Designing an antibody against a Chloroflexota transcriptional repressor

A proline at the start of a helix marks this site on a transcriptional repressor from Chloroflexota, with small hydrophobic side chains and several glutamates nearby. The binder is an antibody Fv with a heavy and a light chain. All structures and binding changes here are computed, not measured.

Target: MSELESVIRRLEELDHRITPSRVAVIAAVLSHSGHFSVEDIIRQARAVGRATVFRTMRLLTDADVVCRVLLEDGSLHYRVSRRGHHHHLVCVSCGNVQDLDECVVGDLVRELAAATEYEIEGHWLEFYGRCSTCRSPVAVAARP

Starting design: VH: QVQLQESGPGLVKPSQTLSLTCSFSGFSLSTRGLGVGWIRQPSGKGLEWLAYINWSGSKYYNPSLKSRLTISKDTSKNQVSLKITSVTAADTAVYFCARFTLSVIDYWGQGTLVTVSS VL: DIQMTQSTSSLSASVGDRVTITCRASQRIYYFLAWYQQKPGKAVKLLIYYINLLQSGVPSRFSGSGSGTDYTLTISSLQQEDFATYFCQQGLNNRYTFGQGTKLEIK

Predicted complex (target, then binder):
Amino acid sequence: MSELESVIRRLEELDHRITPSRVAVIAAVLSHSGHFSVEDIIRQARAVGRATVFRTMRLLTDADVVCRVLLEDGSLHYRVSRRGHHHHLVCVSCGNVQDLDECVVGDLVRELAAATEYEIEGHWLEFYGRCSTCRSPVAVAARP
Amino acid sequence: QVQLQESGPGLVKPSQTLSLTCSFSGFSLSTRGLGVGWIRQPSGKGLEWLAYINWSGSKYYNPSLKSRLTISKDTSKNQVSLKITSVTAADTAVYFCARFTLSVIDYWGQGTLVTVSS
Amino acid sequence: DIQMTQSTSSLSASVGDRVTITCRASQRIYYFLAWYQQKPGKAVKLLIYYINLLQSGVPSRFSGSGSGTDYTLTISSLQQEDFATYFCQQGLNNRYTFGQGTKLEIK
């Protein structure tokens, strides 16, 4: 079963209405190996209206098919979800996105709730830096 | 712009191996969701899908021909190759290279005629 | 194994006519139905994908419809350049099969 077929069946099992236009949006989303913007999807799915793209992205986000990635410049991107992860390391040079374990955040959220007396209903946690490929070039200078 | 071009021998003798190469431009097979593959059409007949190979290296073959087909790619050269062993006159056809993306074949080459003749 | 049947092998029509070409799948193919145009000496051209979505650069006189196992390609006002052979195609489960083709001729 292809990845596209699998996503369609998952959405149908969740009682979401699937149309050819939504299939085209899902196909465009699945064509990305990294993060992408809604405008990237609009350009790829040229036969599909903008409103349908936005509604389908909302559907895919709600169904955990994609997750949001907030870039350093504040722009909102998306990527295909992996195991429901919500937190990322984002390379500011190449755009590589690495998932973080959910456990990293849990203790912090509990401590903040206790200290502020807030009922915390959500969070985003993104880290920005340079991946091992984009950080200082060590292999050329350091090794014979 | 997306372009695909087939190259092949033109004439092959029965029992030999037919080798085809597709050279493409305007996209890379490193792009998730893309694949390149082959479709053939004997003179005056319909289209028959043969095989494709995708970005991840997964290979898909027409089950009726699978034992005779081998598909491979060279992503750095933007090339995909197909071999068909033990050819007969039934393998005489126009061979098309095409781009495969998520159940759609969106760009096709012009095709190259291969004749199997003794 | 999914068979695609185009029951009409040849169809004659005049410029300006509305033309409908049909295709039947041997089982449900969900959304994985496409239509192609083939002219002698030219590359095969994708017209319609996922049942009814128009490929970029294809004139709006082409449209697709259908569901389940029954699908149609419609040309609303036939033009001189539309005389060609048309194929339907299914792409379920990483396998591809084509209909036999329908040749559209001037007459």

Numbering runs sequentially along each chain rather than by an antibody scheme. At the start, the light chain covers target P20 and the helix bearing E5 and I8, while the heavy chain reaches target E3, A27 and L30 to S33. Each variant is compared with its parent, the best design so far.

Would Y to I at light position 49 be expected to raise or lower binding? Neither; it would likely leave binding unchanged. This framework tyrosine only grazes target A47, and isoleucine makes no lasting contact, so there seems to be little to lose. The parent stays.

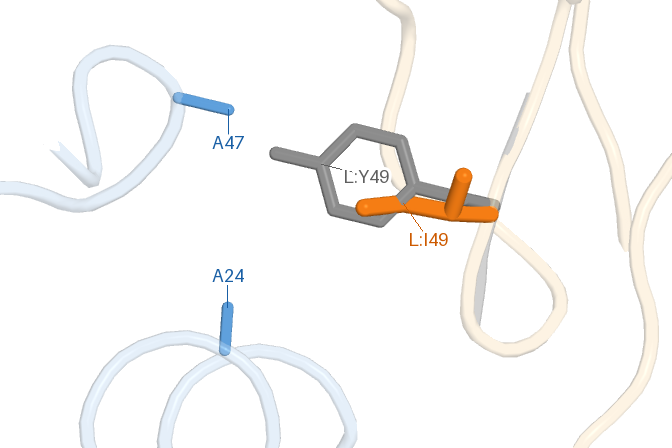
Light position 49 changes from Y (gray) to I (orange), with target A24 and A47 in blue. In every panel, a dashed line is a polar contact in that particular model; the text goes by what most predictions agree on, which may be fewer bonds.

Do N to Y at position 52, L to H at position 53 and G to R at position 91, all in the light chain, make a better binder? No, a far worse one is predicted. In the parent, light N52 and L53 of CDR-L2 rest against target P20, and light G91 of CDR-L3 skims target E5. The variant cannot be placed reliably and is dropped. Crowding is plausible, but no single substitution can be blamed.

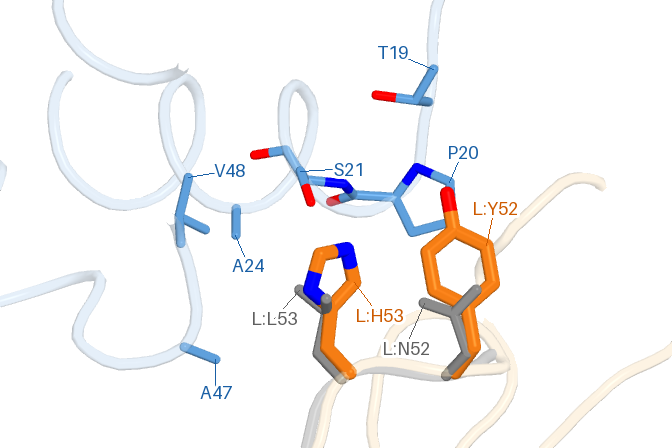
N to Y at light position 52 and L to H at 53 are overlaid on the parent's pose near target T19, P20 and S21.

Does L to Y at light position 53 alone compromise binding relative to the parent? Yes, predicted binding falls. Leucine lies against target P20, whereas the tyrosine variant has no dependable pose. A large ring may fit poorly beside the rigid proline, and leucine is kept.

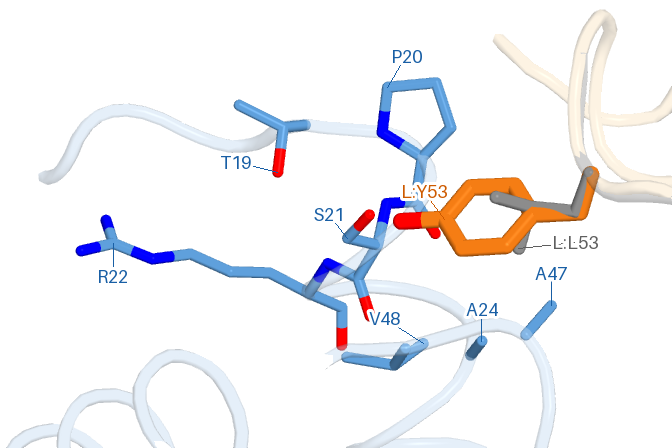
L to Y at light position 53 is overlaid on the parent's pose near target P20, S21, A24 and A47.

Is binding up, down or flat after L to R at light position 92? Up, in the prediction. The CDR-L3 leucine leans on target E5 without answering its negative charge. Arginine forms a salt bridge with it, which apparently outweighs coming close to the like charge of target R9. This variant becomes the parent.

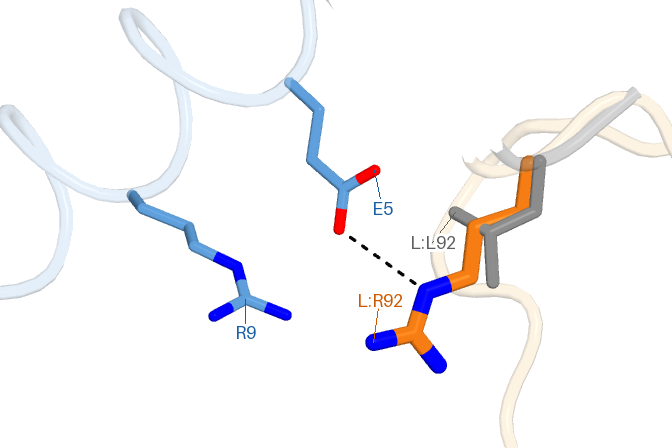
L to R at light position 92 is shown with target E5 and R9.

If N to V at light position 52 were made, would binding suffer? Yes, it is expected to. Both side chains touch target P20, so the contacts do not explain the loss. Perhaps valine, branched close to the backbone, suits this short loop less well. Asparagine stays.

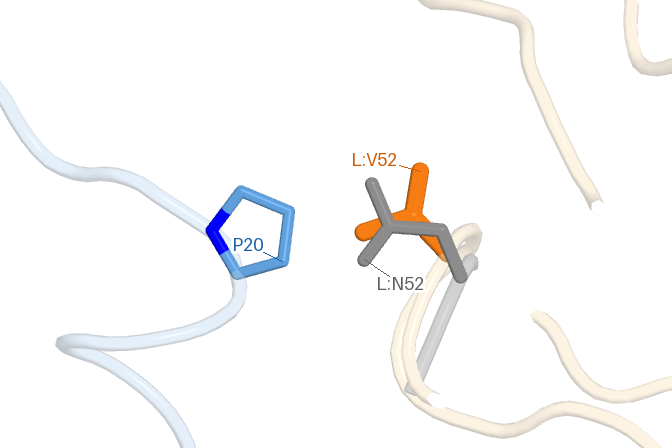
N to V at light position 52 is shown with target P20.

Does L to K at heavy position 102 compromise recognition of the target? Yes, modelled recognition is weaker. This CDR-H3 leucine sits against target L4 and A27, and lysine keeps those contacts while also reaching L30. All are nonpolar, so placing a charge among them probably costs more than the added contact returns. Lysine is not kept.

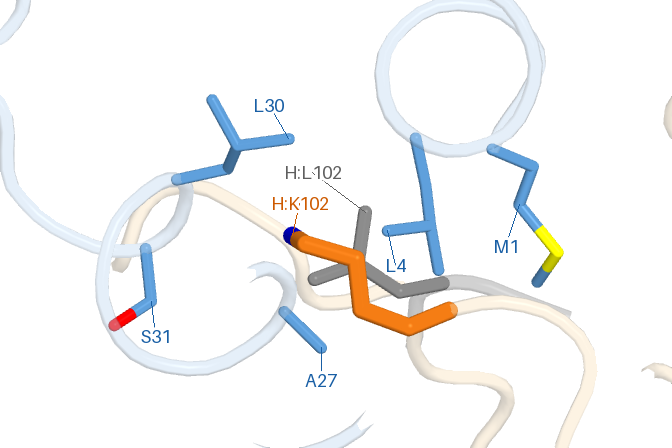
L to K at heavy position 102 is shown with target L4, A27 and L30.

Would L to Q at heavy position 102 be expected to raise or lower binding? Raise it, most likely. Glutamine stays against target A27 but gives up L4, while light R92 gains packing against target E5. The contacts offer no clear cause, though a neutral amide may suit the edge of this nonpolar patch better than either leucine or a charged lysine. The substitution is carried forward.

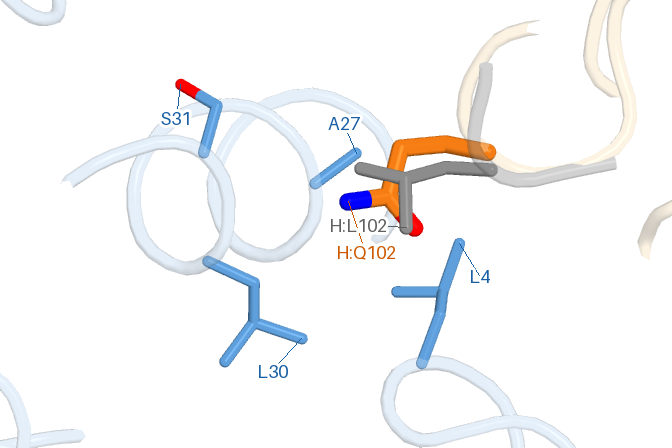
L to Q at heavy position 102 is shown with target L4, A27, L30 and S31.

Do R to S at heavy position 32, Y to F at light position 49 and L to N at light position 53 make a better binder? No, it is predicted to be much worse. Heavy R32 in CDR-H1 forms a salt bridge with target E3, hydrogen bonds to the L30 backbone and lies along S31 to S33; serine merely brushes that stretch. Light F49 grazes target A24 instead of A47, and light N53 trades packing on target P20 and S21 for a hydrogen bond to the P20 backbone. Heavy Q102 gains contact with target L4, while light R92 loses its packing on target E5. Removing the heavy-chain arginine is a likely cause, but it is not isolated. The parent stands.

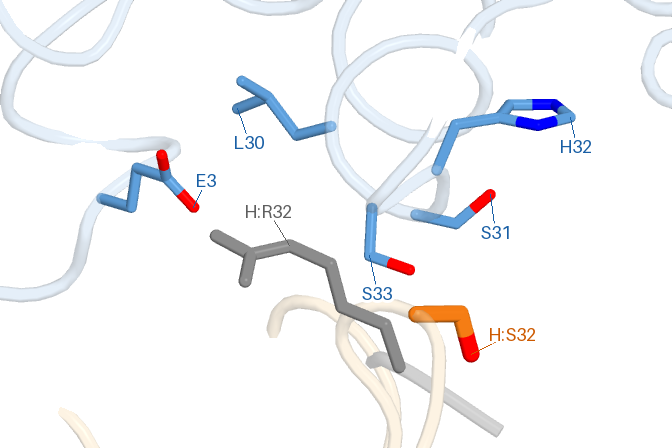
R to S at heavy position 32 is shown with target E3 and L30 to S33.

Does Y to N at light position 30 compromise binding? No, it is predicted to roughly match the parent. The CDR-L1 tyrosine touches and hydrogen bonds to target R9, while asparagine finds no steady partner. Light Y31 loses target P20, and light R92 loses its packing and salt bridge with target E5. A hydrogen bond gained between the light N93 backbone and that glutamate may compensate. The parent is retained.

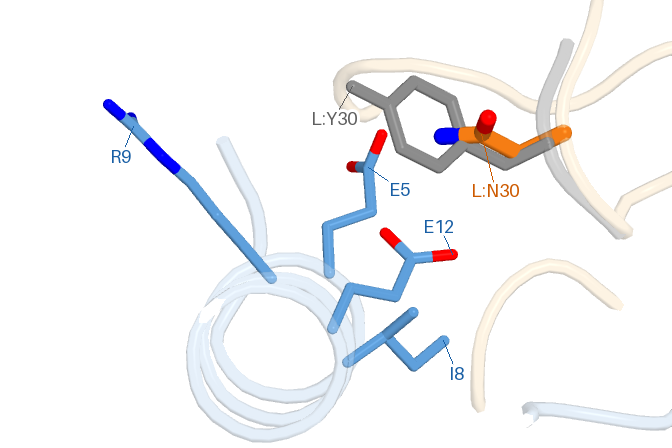
Y to N at light position 30 is shown with target E5, I8, R9 and E12.

Is binding up, down or flat after R to I at heavy position 32, N to M at light position 52 and N to Y at light position 93? Sharply down, as computed. In the parent, these residues respectively pair with target E3, rest on P20 and lightly touch M1 and E5. Isoleucine cannot supply arginine's salt bridge or side-chain hydrogen bond, but with combined substitutions and no trustworthy pose, the cause remains open. None is kept.

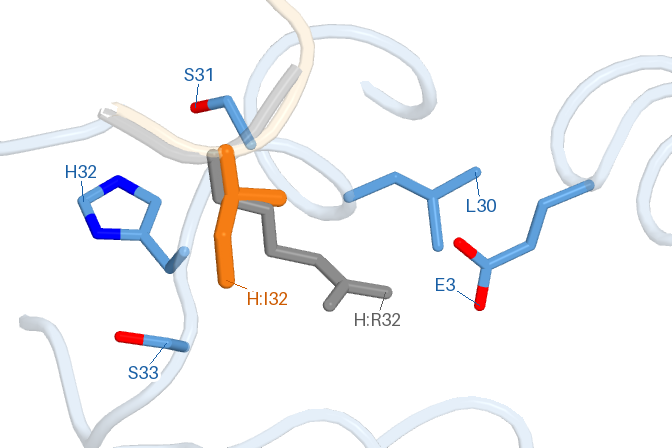
R to I at heavy position 32 is shown with target E3 and L30 to S33.

If Y to R at light position 31 were made, would binding suffer? Yes, predicted binding would suffer greatly. This CDR-L1 tyrosine nestles among target I8, I18, T19, P20 and V23, hydrogen bonding to E12 and the I18 backbone. Arginine could in principle pair with that glutamate, yet the variant finds no convincing placement. The pocket seems to need a ring with a polar tip more than a flexible, charged chain. Tyrosine stays.

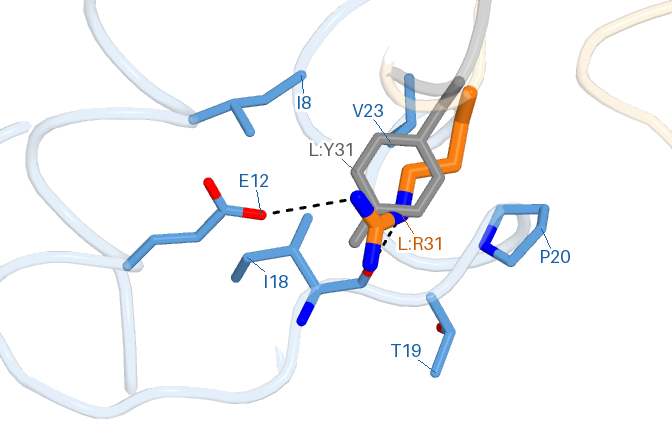
Y to R at light position 31 is shown with target I8, E12, I18, P20 and V23.

Does Y to F at light position 30 compromise recognition? No, modelled recognition is essentially unaffected. Phenylalanine loses the hydrogen bond to target R9 but still lies against that residue and also meets E5. As with asparagine here, the hydrogen bond appears dispensable. The parent is unchanged.

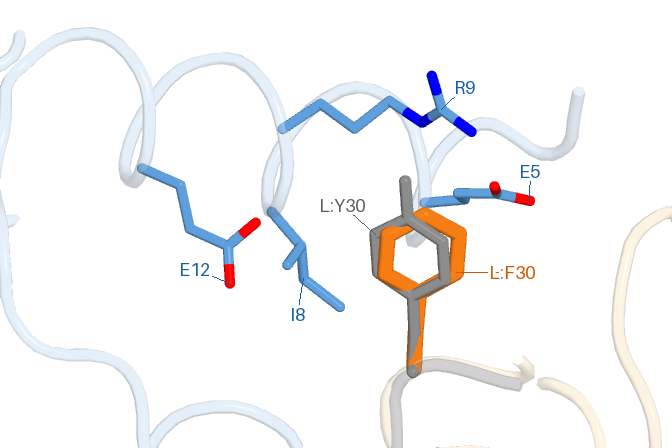
Y to F at light position 30 is shown with target E5 and R9.

Would T to S at heavy position 101, Y to S at light position 30 and F to L at light position 32 be expected to raise or lower binding? Raise it, most likely. Heavy position 101 makes no stable contact either way. Light S30 leaves target R9 and just reaches I8, and light L32 keeps target E5 but gives up L4 and I8. Heavy R32 no longer rests on target H32, and light R92 loses its packing and salt bridge with target E5. In return, heavy Q102 hydrogen bonds to target S31, and the light N93 backbone to target E5. Smaller side chains may let the loops settle differently, though no one substitution can take the credit. All are carried forward.

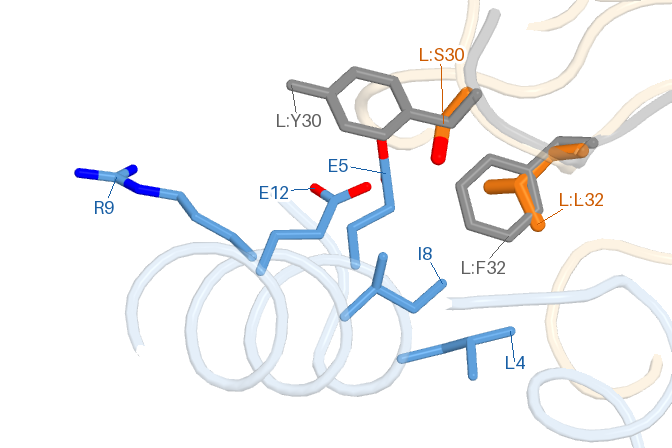
Y to S at light position 30 and F to L at 32 are shown with target L4, E5, I8 and R9.

Does Y to F at light position 50 make a better binder? No, it is predicted to be about the same. Either CDR-L2 ring covers target L4, V23, A24 and A27. Phenylalanine loses target P20, while heavy Q102 gains a hydrogen bond to the target L30 backbone. The hydroxyl seems to add little on this nonpolar surface, and the parent stays.

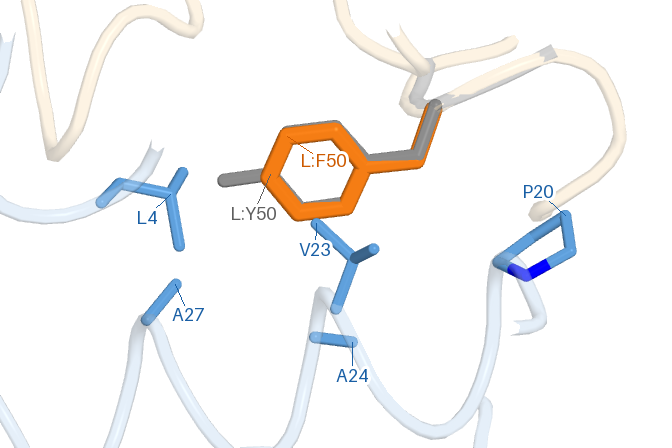
Y to F at light position 50 is shown with target L4, P20, V23, A24 and A27.

The best design overall carries heavy S101 and Q102 with light S30, L32 and R92. It is predicted to bind far better than the start, through a confidently modelled interface.

Final design: VH: QVQLQESGPGLVKPSQTLSLTCSFSGFSLSTRGLGVGWIRQPSGKGLEWLAYINWSGSKYYNPSLKSRLTISKDTSKNQVSLKITSVTAADTAVYFCARFSQSVIDYWGQGTLVTVSS VL: DIQMTQSTSSLSASVGDRVTITCRASQRISYLLAWYQQKPGKAVKLLIYYINLLQSGVPSRFSGSGSGTDYTLTISSLQQEDFATYFCQQGRNNRYTFGQGTKLEIK

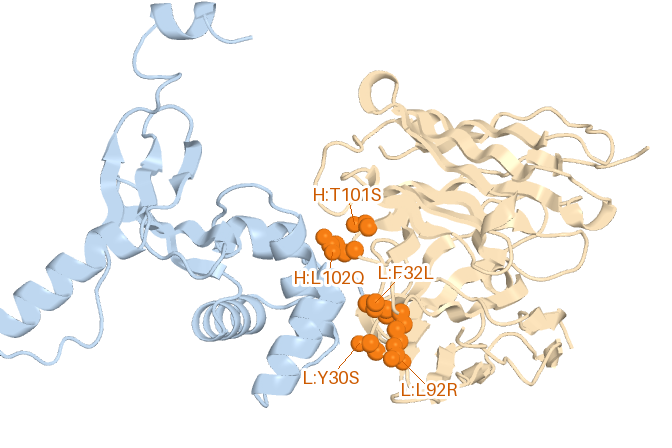
The final complex shows the target in pale blue and the binder in pale orange, with side chains that differ from the start as orange spheres.

What does this target want from a binder? The predictions favor tyrosine at light 31, in the pocket between target I8 and P20, and an aromatic ring at light 50, over target V23 to A27. They favor keeping light N52 and L53 against the proline, and probably heavy R32 opposite target E3, although that arginine is only changed alongside other residues. Heavy 102 does best with neutral, polar glutamine near target A27 and S31. Near target E5, arginine is preferred to leucine at light 92, though the final design lacks its salt bridge and holds the glutamate through light L32 and the light N93 backbone. Smaller residues at light 30, light 32 and heavy 101 are favored as a set, and light 30 and 49 tolerate change. The predictions argue against a positive charge at light 31 or heavy 102, valine at light 52 and a bulky ring at light 53.